# Antibody Fv variants against a zinc ribbon domain-containing protein

The target was a zinc ribbon domain-containing protein from Burkholderiales.

Target sequence: MKIKSITNQHRRDFTAVYECQHCGHEQKGDGYDDAYFHEKVIPAMKCASCGKDGNEVTSVPSVPAHAVL

Starting Fv, numbered sequentially along each chain: VH: QVQLVQSGAEVKKPGASVKVSCKASGYTFTNYRINWMRQAPGQGLEWMGHIPVDSGYAKYADKFQGRVTFTLDTSISTAYMELSRLRSDDTAVYYCARGDNFLGEGPDYWGQGTLVTVSS VL: DVVMTQSPLSLPVTLGQPASISCRSSQSLENSDGDTALHWYLQKPGQSPQLLIYKVSNRASGVPDRFSGSGSGTDFTLKISRVEAEDVGVYYCMQNLNGRPTFGQGTKLEIK

Structure prediction before any mutation:
């Protein structure tokens, strides 16, 4: 998942809409504004619709069909 | 049917630690979080913190930060709460409860409670 | 911390009569997406709390129609249209604005 929007924040505590990088599903959740949460927790967060997390993202093929190898 | 079953009552001395278990059944354990609450005799409810089962990244209420630890054993669908350096005012019924971010962010199913008595 | 204040703290009611419980927060519970994380619980004597109402006005599964919730901002109300003997217990409101829930002090409903 990734953060789409912050819906509320107080100090380091926040609530957000999270968006799946694979299927575009949106889900609400809370979070904590520190490096560990952003770098470890959010990437491991699973999409309720497709079951994938941000660590499985291959947003661009390493060798597109039109690319010269 | 969703069910949360907690370990039995405990009697502890001041300065000891207690570990309460919460075994979940009837749902996909990794899709939810576990909240921990307590209720002192004749008092209201107090949120101690929560742990999302998928990430294991616990959040603790400020009052308990440094004394409480939440852990998981996903192989047996069980959550644990450990409270250390117990004081007499830690005497309470401790509850685990399931939370679902997609249904309204509040705990929906609660365990039966575990009485922890702290006395000399 | 968001402080939740309930009124009344003790509520004796005649069977079959309506009851109303107020919950006030120390700050607005409105999120920028329009959601309001205000929930109501009932703890019957000798039992664990049970969810009654979530997000102000939505009844949890199996909760009778005589329970309703309303309110916005900082002021919220739980209503019971006709109190039954099984409604006895302590009612709690709970907020989760920032992912750090707090409860009201509770309202004890009794049959007089």

All structures and binding effects described here were computed rather than measured.

## CDR-H2 and the light-chain loops

Round 1. With heavy-chain Y57F + light-chain R100L applied, predicted binding was reduced. Heavy-chain Y57 had hydrogen-bonded to target D34 and rested on helical Y36, F37 and V41, while light-chain R100 had formed a salt bridge with target D13. The mutations removed the hydroxyl and the charge suited to those polar contacts, but the variant could not be placed reliably, so its contacts were unknown. The starting design remained the current lead.

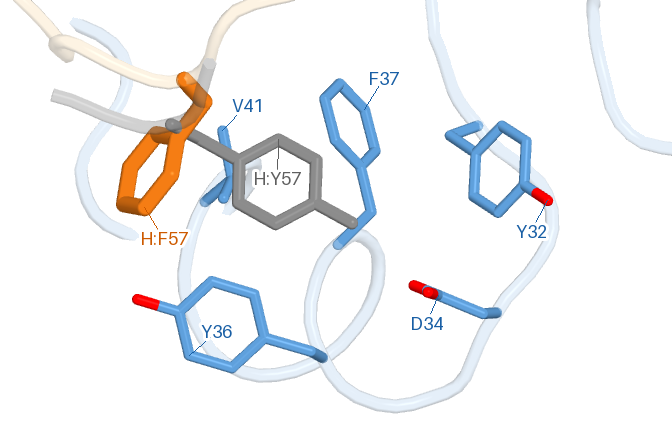
Heavy-chain Y57F near target D34, Y36, F37 and V41, with the old side chain gray, the new one orange and target residues blue. Each close-up shows one of several predicted models, with close polar atoms joined by dashes; the description keeps to bonds found in a majority of the models.

Round 2. On this prediction, heavy-chain D54N + light-chain A37Y made binding stronger. Heavy-chain D54 had grazed target K46, whereas N54 held no lasting contact. Light-chain Y37 just reached target K28, which alanine had not. The clearer change was indirect: light-chain N31 settled against target T7 and gained hydrogen bonds to T7 and T15, suggesting a better-seated CDR-L1. Neither mutation could be credited alone, and both entered the current lead.

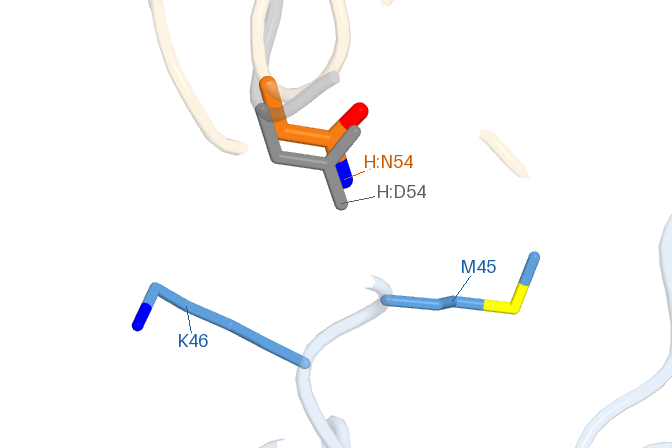
Heavy-chain D54N beside target M45 and K46.

## CDR-H3 and the light chain along the target's strands

Round 3. For heavy-chain F102Y + light-chain D33L, the computed affinity declined. Heavy-chain Y102 kept the ring's contact with target K28 and added Q27. Light-chain L33 still lay against target T7 but gave up the aspartate's packing and salt bridge with K28, a plausible cost. Hydrogen bonds from light-chain N31 and heavy-chain Y57 also disappeared. The pair was dropped.

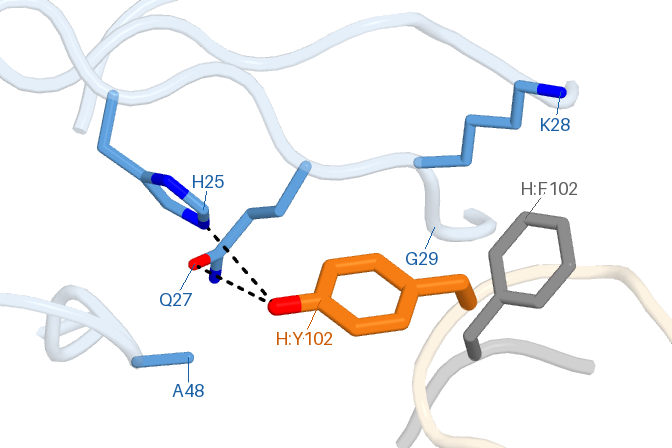
Heavy-chain F102Y among target H25, Q27, K28, G29 and A48.

Round 4. Following heavy-chain F102K, the binder was expected to bind about as tightly as the current lead. The lysine lost the phenylalanine's packing on target K28, and other contacts, including the heavy-chain Y57 bond to target D34, lapsed. New hydrogen bonds from heavy-chain H50 to target D30, and between the backbones of heavy-chain N54 and target K46, may have compensated. The ring appeared dispensable, but the mutation was not kept.

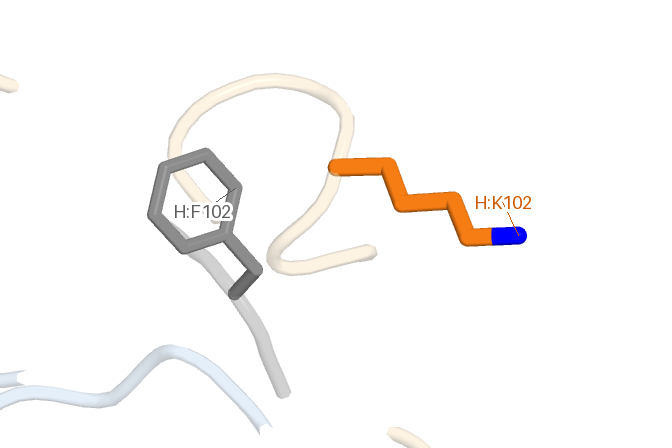
Heavy-chain F102K, with the old binder laid onto the new pose and no target residue close enough to draw.

Round 5. Heavy-chain L103G + light-chain L97R left predicted affinity about as it was. Glycine removed the heavy-chain leucine's packing on target T15 and G29. In CDR-L3, R97 hydrogen-bonded to target N8, which leucine had only brushed, and heavy-chain F102 gained contact with target G29. Losses and gains may have cancelled, or each may have mattered little. The current lead stayed.

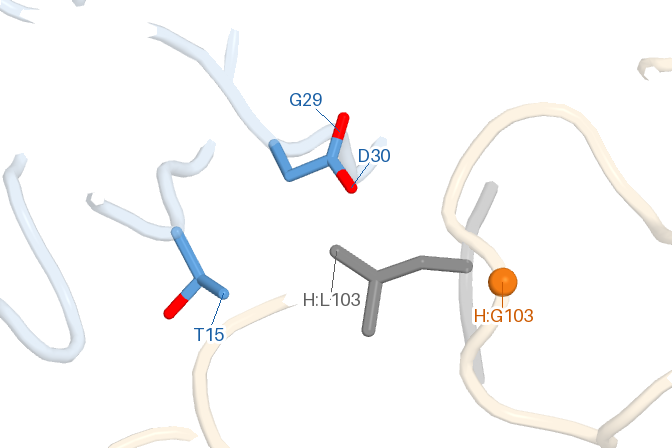
Heavy-chain L103G facing target T15, G29 and D30.

Round 6. With light-chain S32Y in place, the modelled binder bound about equally well. Serine had hydrogen-bonded to the backbone of target T7 through both its side chain and its own backbone. Tyrosine kept the backbone pairing and replaced the other bond with packing on T7. A contact made through the backbone could explain why so much extra bulk was tolerated. The mutation was not carried forward.

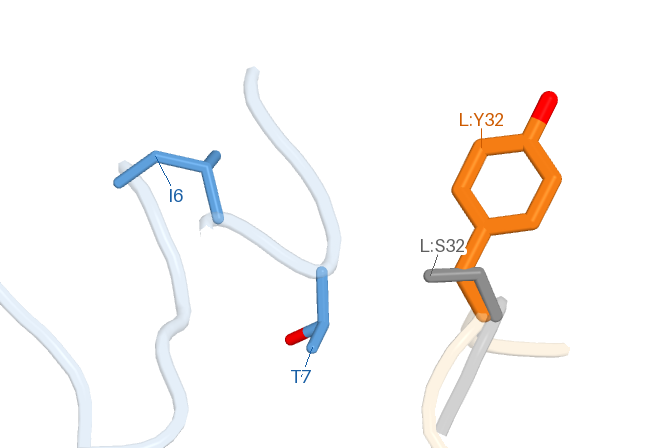
Light-chain S32Y next to target I6 and T7.

Round 7. With light-chain N31Y + R100K applied, predicted binding was greatly reduced. Light-chain N31 had hydrogen-bonded to target T7 and T15, and light-chain R100 had paired with target D13. No trustworthy bound arrangement emerged to show what replaced these contacts. Tyrosine may have been too large for its site, and lysine, though still positive, lacks arginine's broad hydrogen-bonding group. Both were discarded.

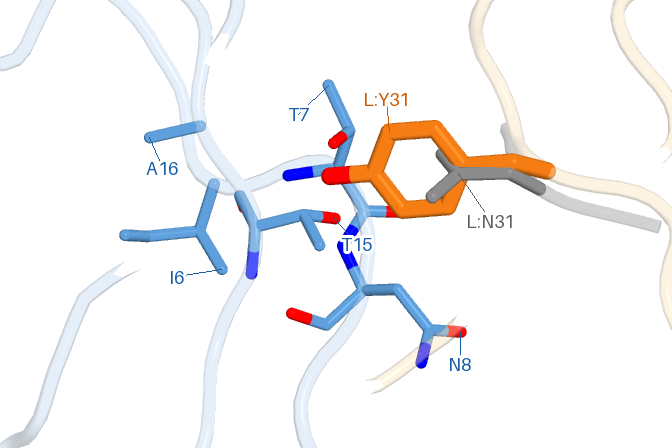
Light-chain N31Y, laid onto the earlier design's pose, near target T7, N8 and T15.

Round 8. On this prediction, heavy-chain F102Y + light-chain N31L made binding weaker. Heavy-chain Y102 again lay against target Q27 and K28. Light-chain L31 touched target N8 but could not supply asparagine's hydrogen bonds to T7 and T15, and neighbouring light-chain S32 lost its backbone pairing with target T7. This pointed to a disturbed CDR-L1, although the leucine was not tested alone. The current lead was unchanged.

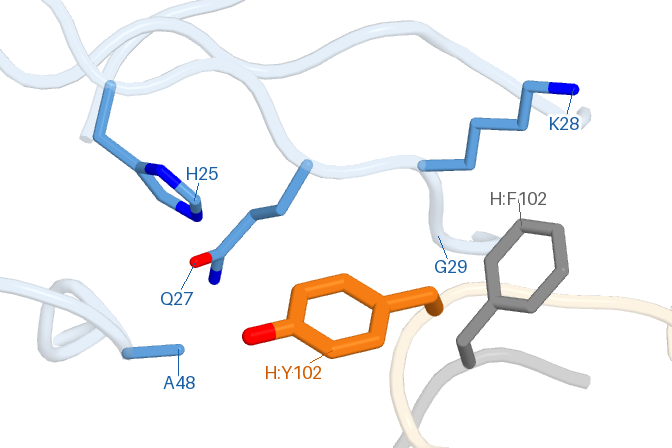
Heavy-chain F102Y with target Q27, K28 and their neighbours.

Round 9. For heavy-chain F102E + L103M, the computed affinity held roughly steady. Glutamate leaned on target K28 as phenylalanine had, without forming a salt bridge. Methionine kept the leucine's contact with target T15 and traded G29 for D30. Heavy-chain H50 gained a hydrogen bond to target D30 as heavy-chain Y57 lost its bond to target D34. This part of CDR-H3 again seemed permissive, and neither mutation was retained.

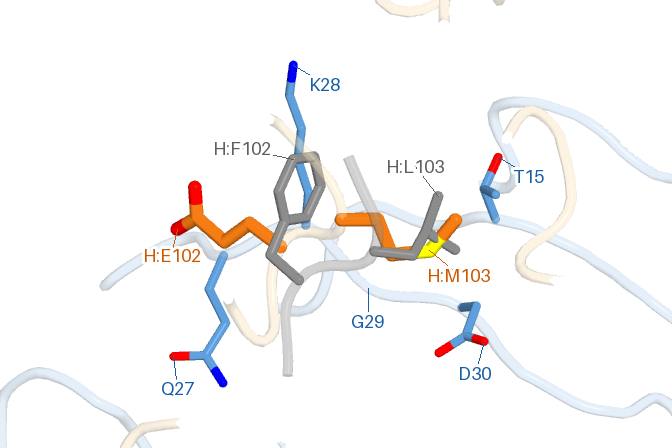
Heavy-chain F102E + L103M across target T15, Q27, K28, G29 and D30.

Round 10. Following light-chain N31T, the binder was expected to bind far more tightly. Threonine gave up asparagine's hydrogen bonds and instead nestled against target T7, N8 and T15. Heavy-chain F102 also gained contacts with target Y18, G29 and M45. As the only mutation, N31T earned the credit and joined the current lead. Its compact, branched side chain probably fitted these strands in a way that the larger leucine and tyrosine could not.

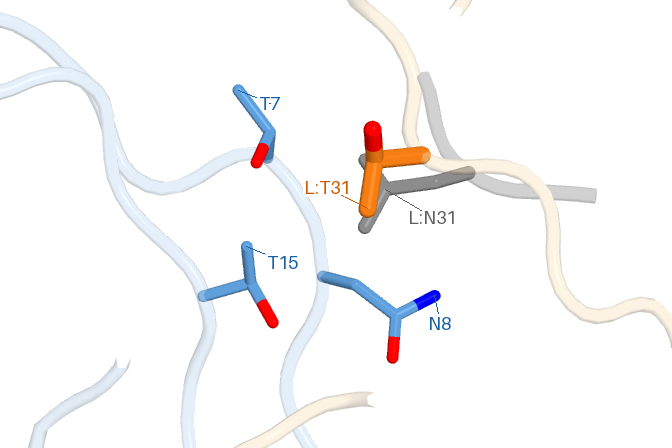
Light-chain N31T against target T7, N8 and T15.

Round 11. Heavy-chain L103N + light-chain D33K sharply weakened predicted affinity. Heavy-chain L103 had covered target T15, G29 and D30, and light-chain D33 had formed a salt bridge with target K28. The variant's position on the target was too uncertain to interpret. Since glycine and methionine had been tolerated at heavy-chain 103, the likelier cause was placing a positive charge opposite target K28. The current lead stood.

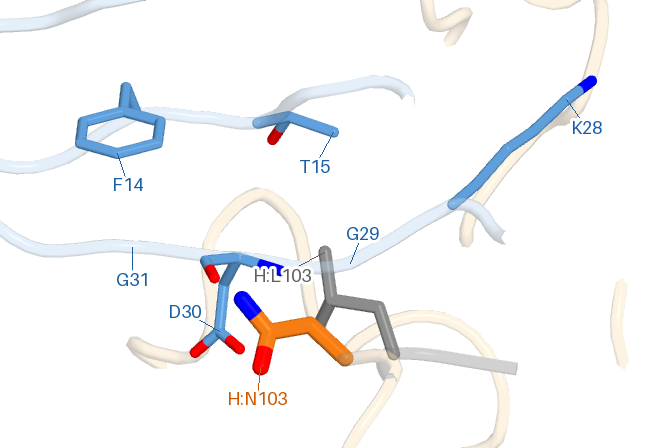
Heavy-chain L103N, laid onto the earlier design's pose, near target T15, G29 and D30.

## The target's helical patch and charged strand residues

Round 12. With heavy-chain P52L + S55E in place, the modelled binder bound better. In CDR-H2, L52 brushed target V41, where proline had made no stable contact. Heavy-chain E55 extended the serine's packing on target V41 to A44 and M45. It formed no salt bridge, so reach may have mattered more than charge.

Elsewhere, heavy-chain N54 met target K46, and the light-chain E30 backbone bonded to target N8. Heavy-chain Y57 lost its bond to target D34, and heavy-chain F102 left target M45. Both mutations entered the current lead, with their separate contributions unresolved.

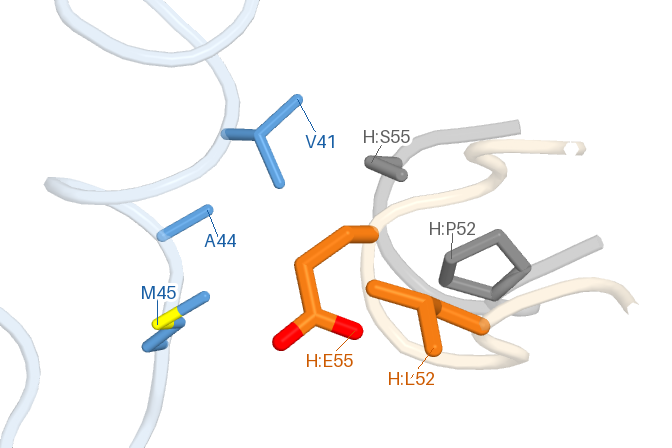
Heavy-chain P52L + S55E beside target V41, A44 and M45.

Round 13. With light-chain D33G + R100L applied, predicted binding fell steeply. Glycine only skimmed target T7 and leucine made no sustained contact, so the salt bridges to target K28 and D13 were gone. The binder shifted, and light-chain T31 came away from target N8 and T15. The charge pairs may therefore have helped align the surrounding contacts. The variant was set aside.

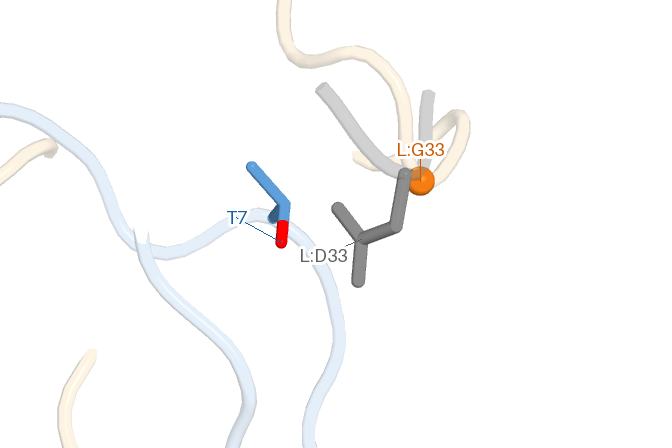
Light-chain D33G near target T7, with the old binder laid onto the new pose.

Round 14. On this prediction, heavy-chain K59I + F102D made binding much weaker. In CDR-H2, isoleucine exchanged the lysine's salt bridge with target D13 for packing on target Y32. Heavy-chain D102 lost the ring's contacts with target Q27 and K28, and heavy-chain L103 slipped off target G29 and D30. Earlier tolerance at heavy-chain 102 made the missing bridge a reasonable suspect, though the short aspartate could also have hurt. Neither mutation was kept.

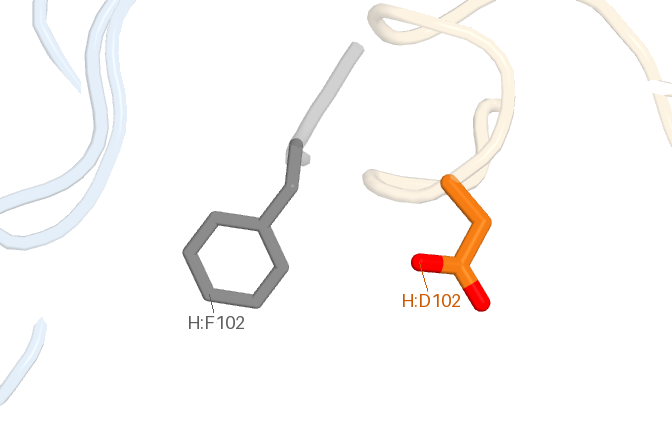
Heavy-chain F102D, with the old binder laid onto the new pose and no target residue near enough to show.

Round 15. For heavy-chain E55I + light-chain R100H, the computed affinity declined. Isoleucine stayed on target V41 and A44, swapping M45 for K40, while heavy-chain N54 left target K46. Histidine, shorter than arginine and mostly neutral, scarcely reached target D13 and formed no salt bridge. With the helix still covered, that loss seemed the more likely explanation. The current lead was retained.

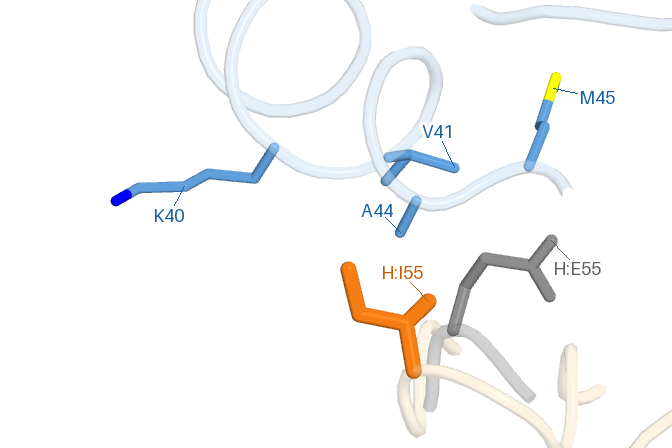
Heavy-chain E55I against target K40, V41, A44 and M45.

Round 16. Following heavy-chain F102A + light-chain D35Y, the binder was expected to bind far less tightly. Alanine reduced the ring's packing on target Q27 and K28 to a faint touch on K28. Light-chain Y35 lost the aspartate's packing and salt bridge with that lysine, and light-chain T31 withdrew from target T7 and N8. Gains elsewhere, including a bridge from heavy-chain K59 to target D30, apparently could not offset the disruption of CDR-L1. The pair was dropped.

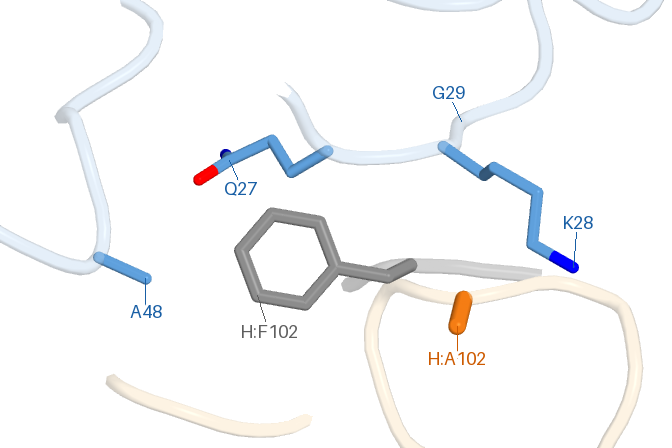
Heavy-chain F102A near target Q27, K28, G29 and A48.

## The whole interface

The best design was the round 12 variant, carrying heavy-chain P52L + D54N + S55E and light-chain N31T + A37Y. It was predicted to bind far better than the start, with a confidently modelled interface.

Final sequence: VH: QVQLVQSGAEVKKPGASVKVSCKASGYTFTNYRINWMRQAPGQGLEWMGHILVNEGYAKYADKFQGRVTFTLDTSISTAYMELSRLRSDDTAVYYCARGDNFLGEGPDYWGQGTLVTVSS VL: DVVMTQSPLSLPVTLGQPASISCRSSQSLETSDGDTYLHWYLQKPGQSPQLLIYKVSNRASGVPDRFSGSGSGTDFTLKISRVEAEDVGVYYCMQNLNGRPTFGQGTKLEIK

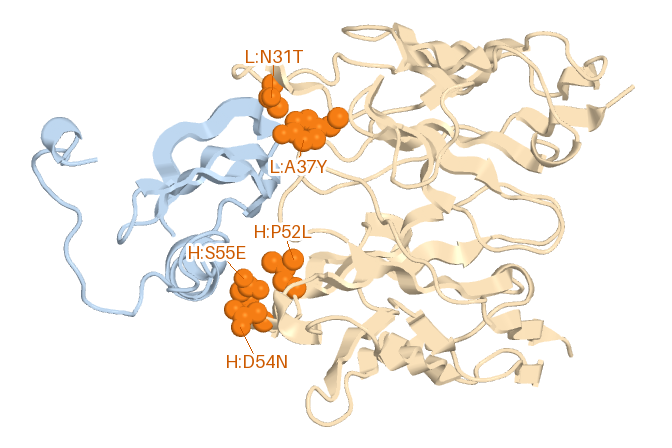
The final complex, with the target pale blue, the binder pale orange and side chains that differ from the start as orange spheres.

The predictions favored matching the charges on the target's strands: acidic light-chain D33 and D35 at target K28, and basic light-chain R100 and heavy-chain K59 at target D13. Every variant altering one of these ranked lower, though always alongside another mutation. Heavy-chain R33 bridged to target D30 but was never varied.

They also favored a compact threonine at light-chain 31 against target T7, N8 and T15, the clearest individual gain. Light-chain N98, also untested, hydrogen-bonded to the same patch. At the target's helical patch, the preferred design combined aromatic heavy-chain Y57 with a long side chain at heavy-chain 55. Light-chain 32 and heavy-chain 102 and 103 accepted some very different side chains without benefit.

On these predictions, the changes to avoid were removing or reversing the paired charges, replacing light-chain R100 even with lysine, and putting a bulky side chain at light-chain 31.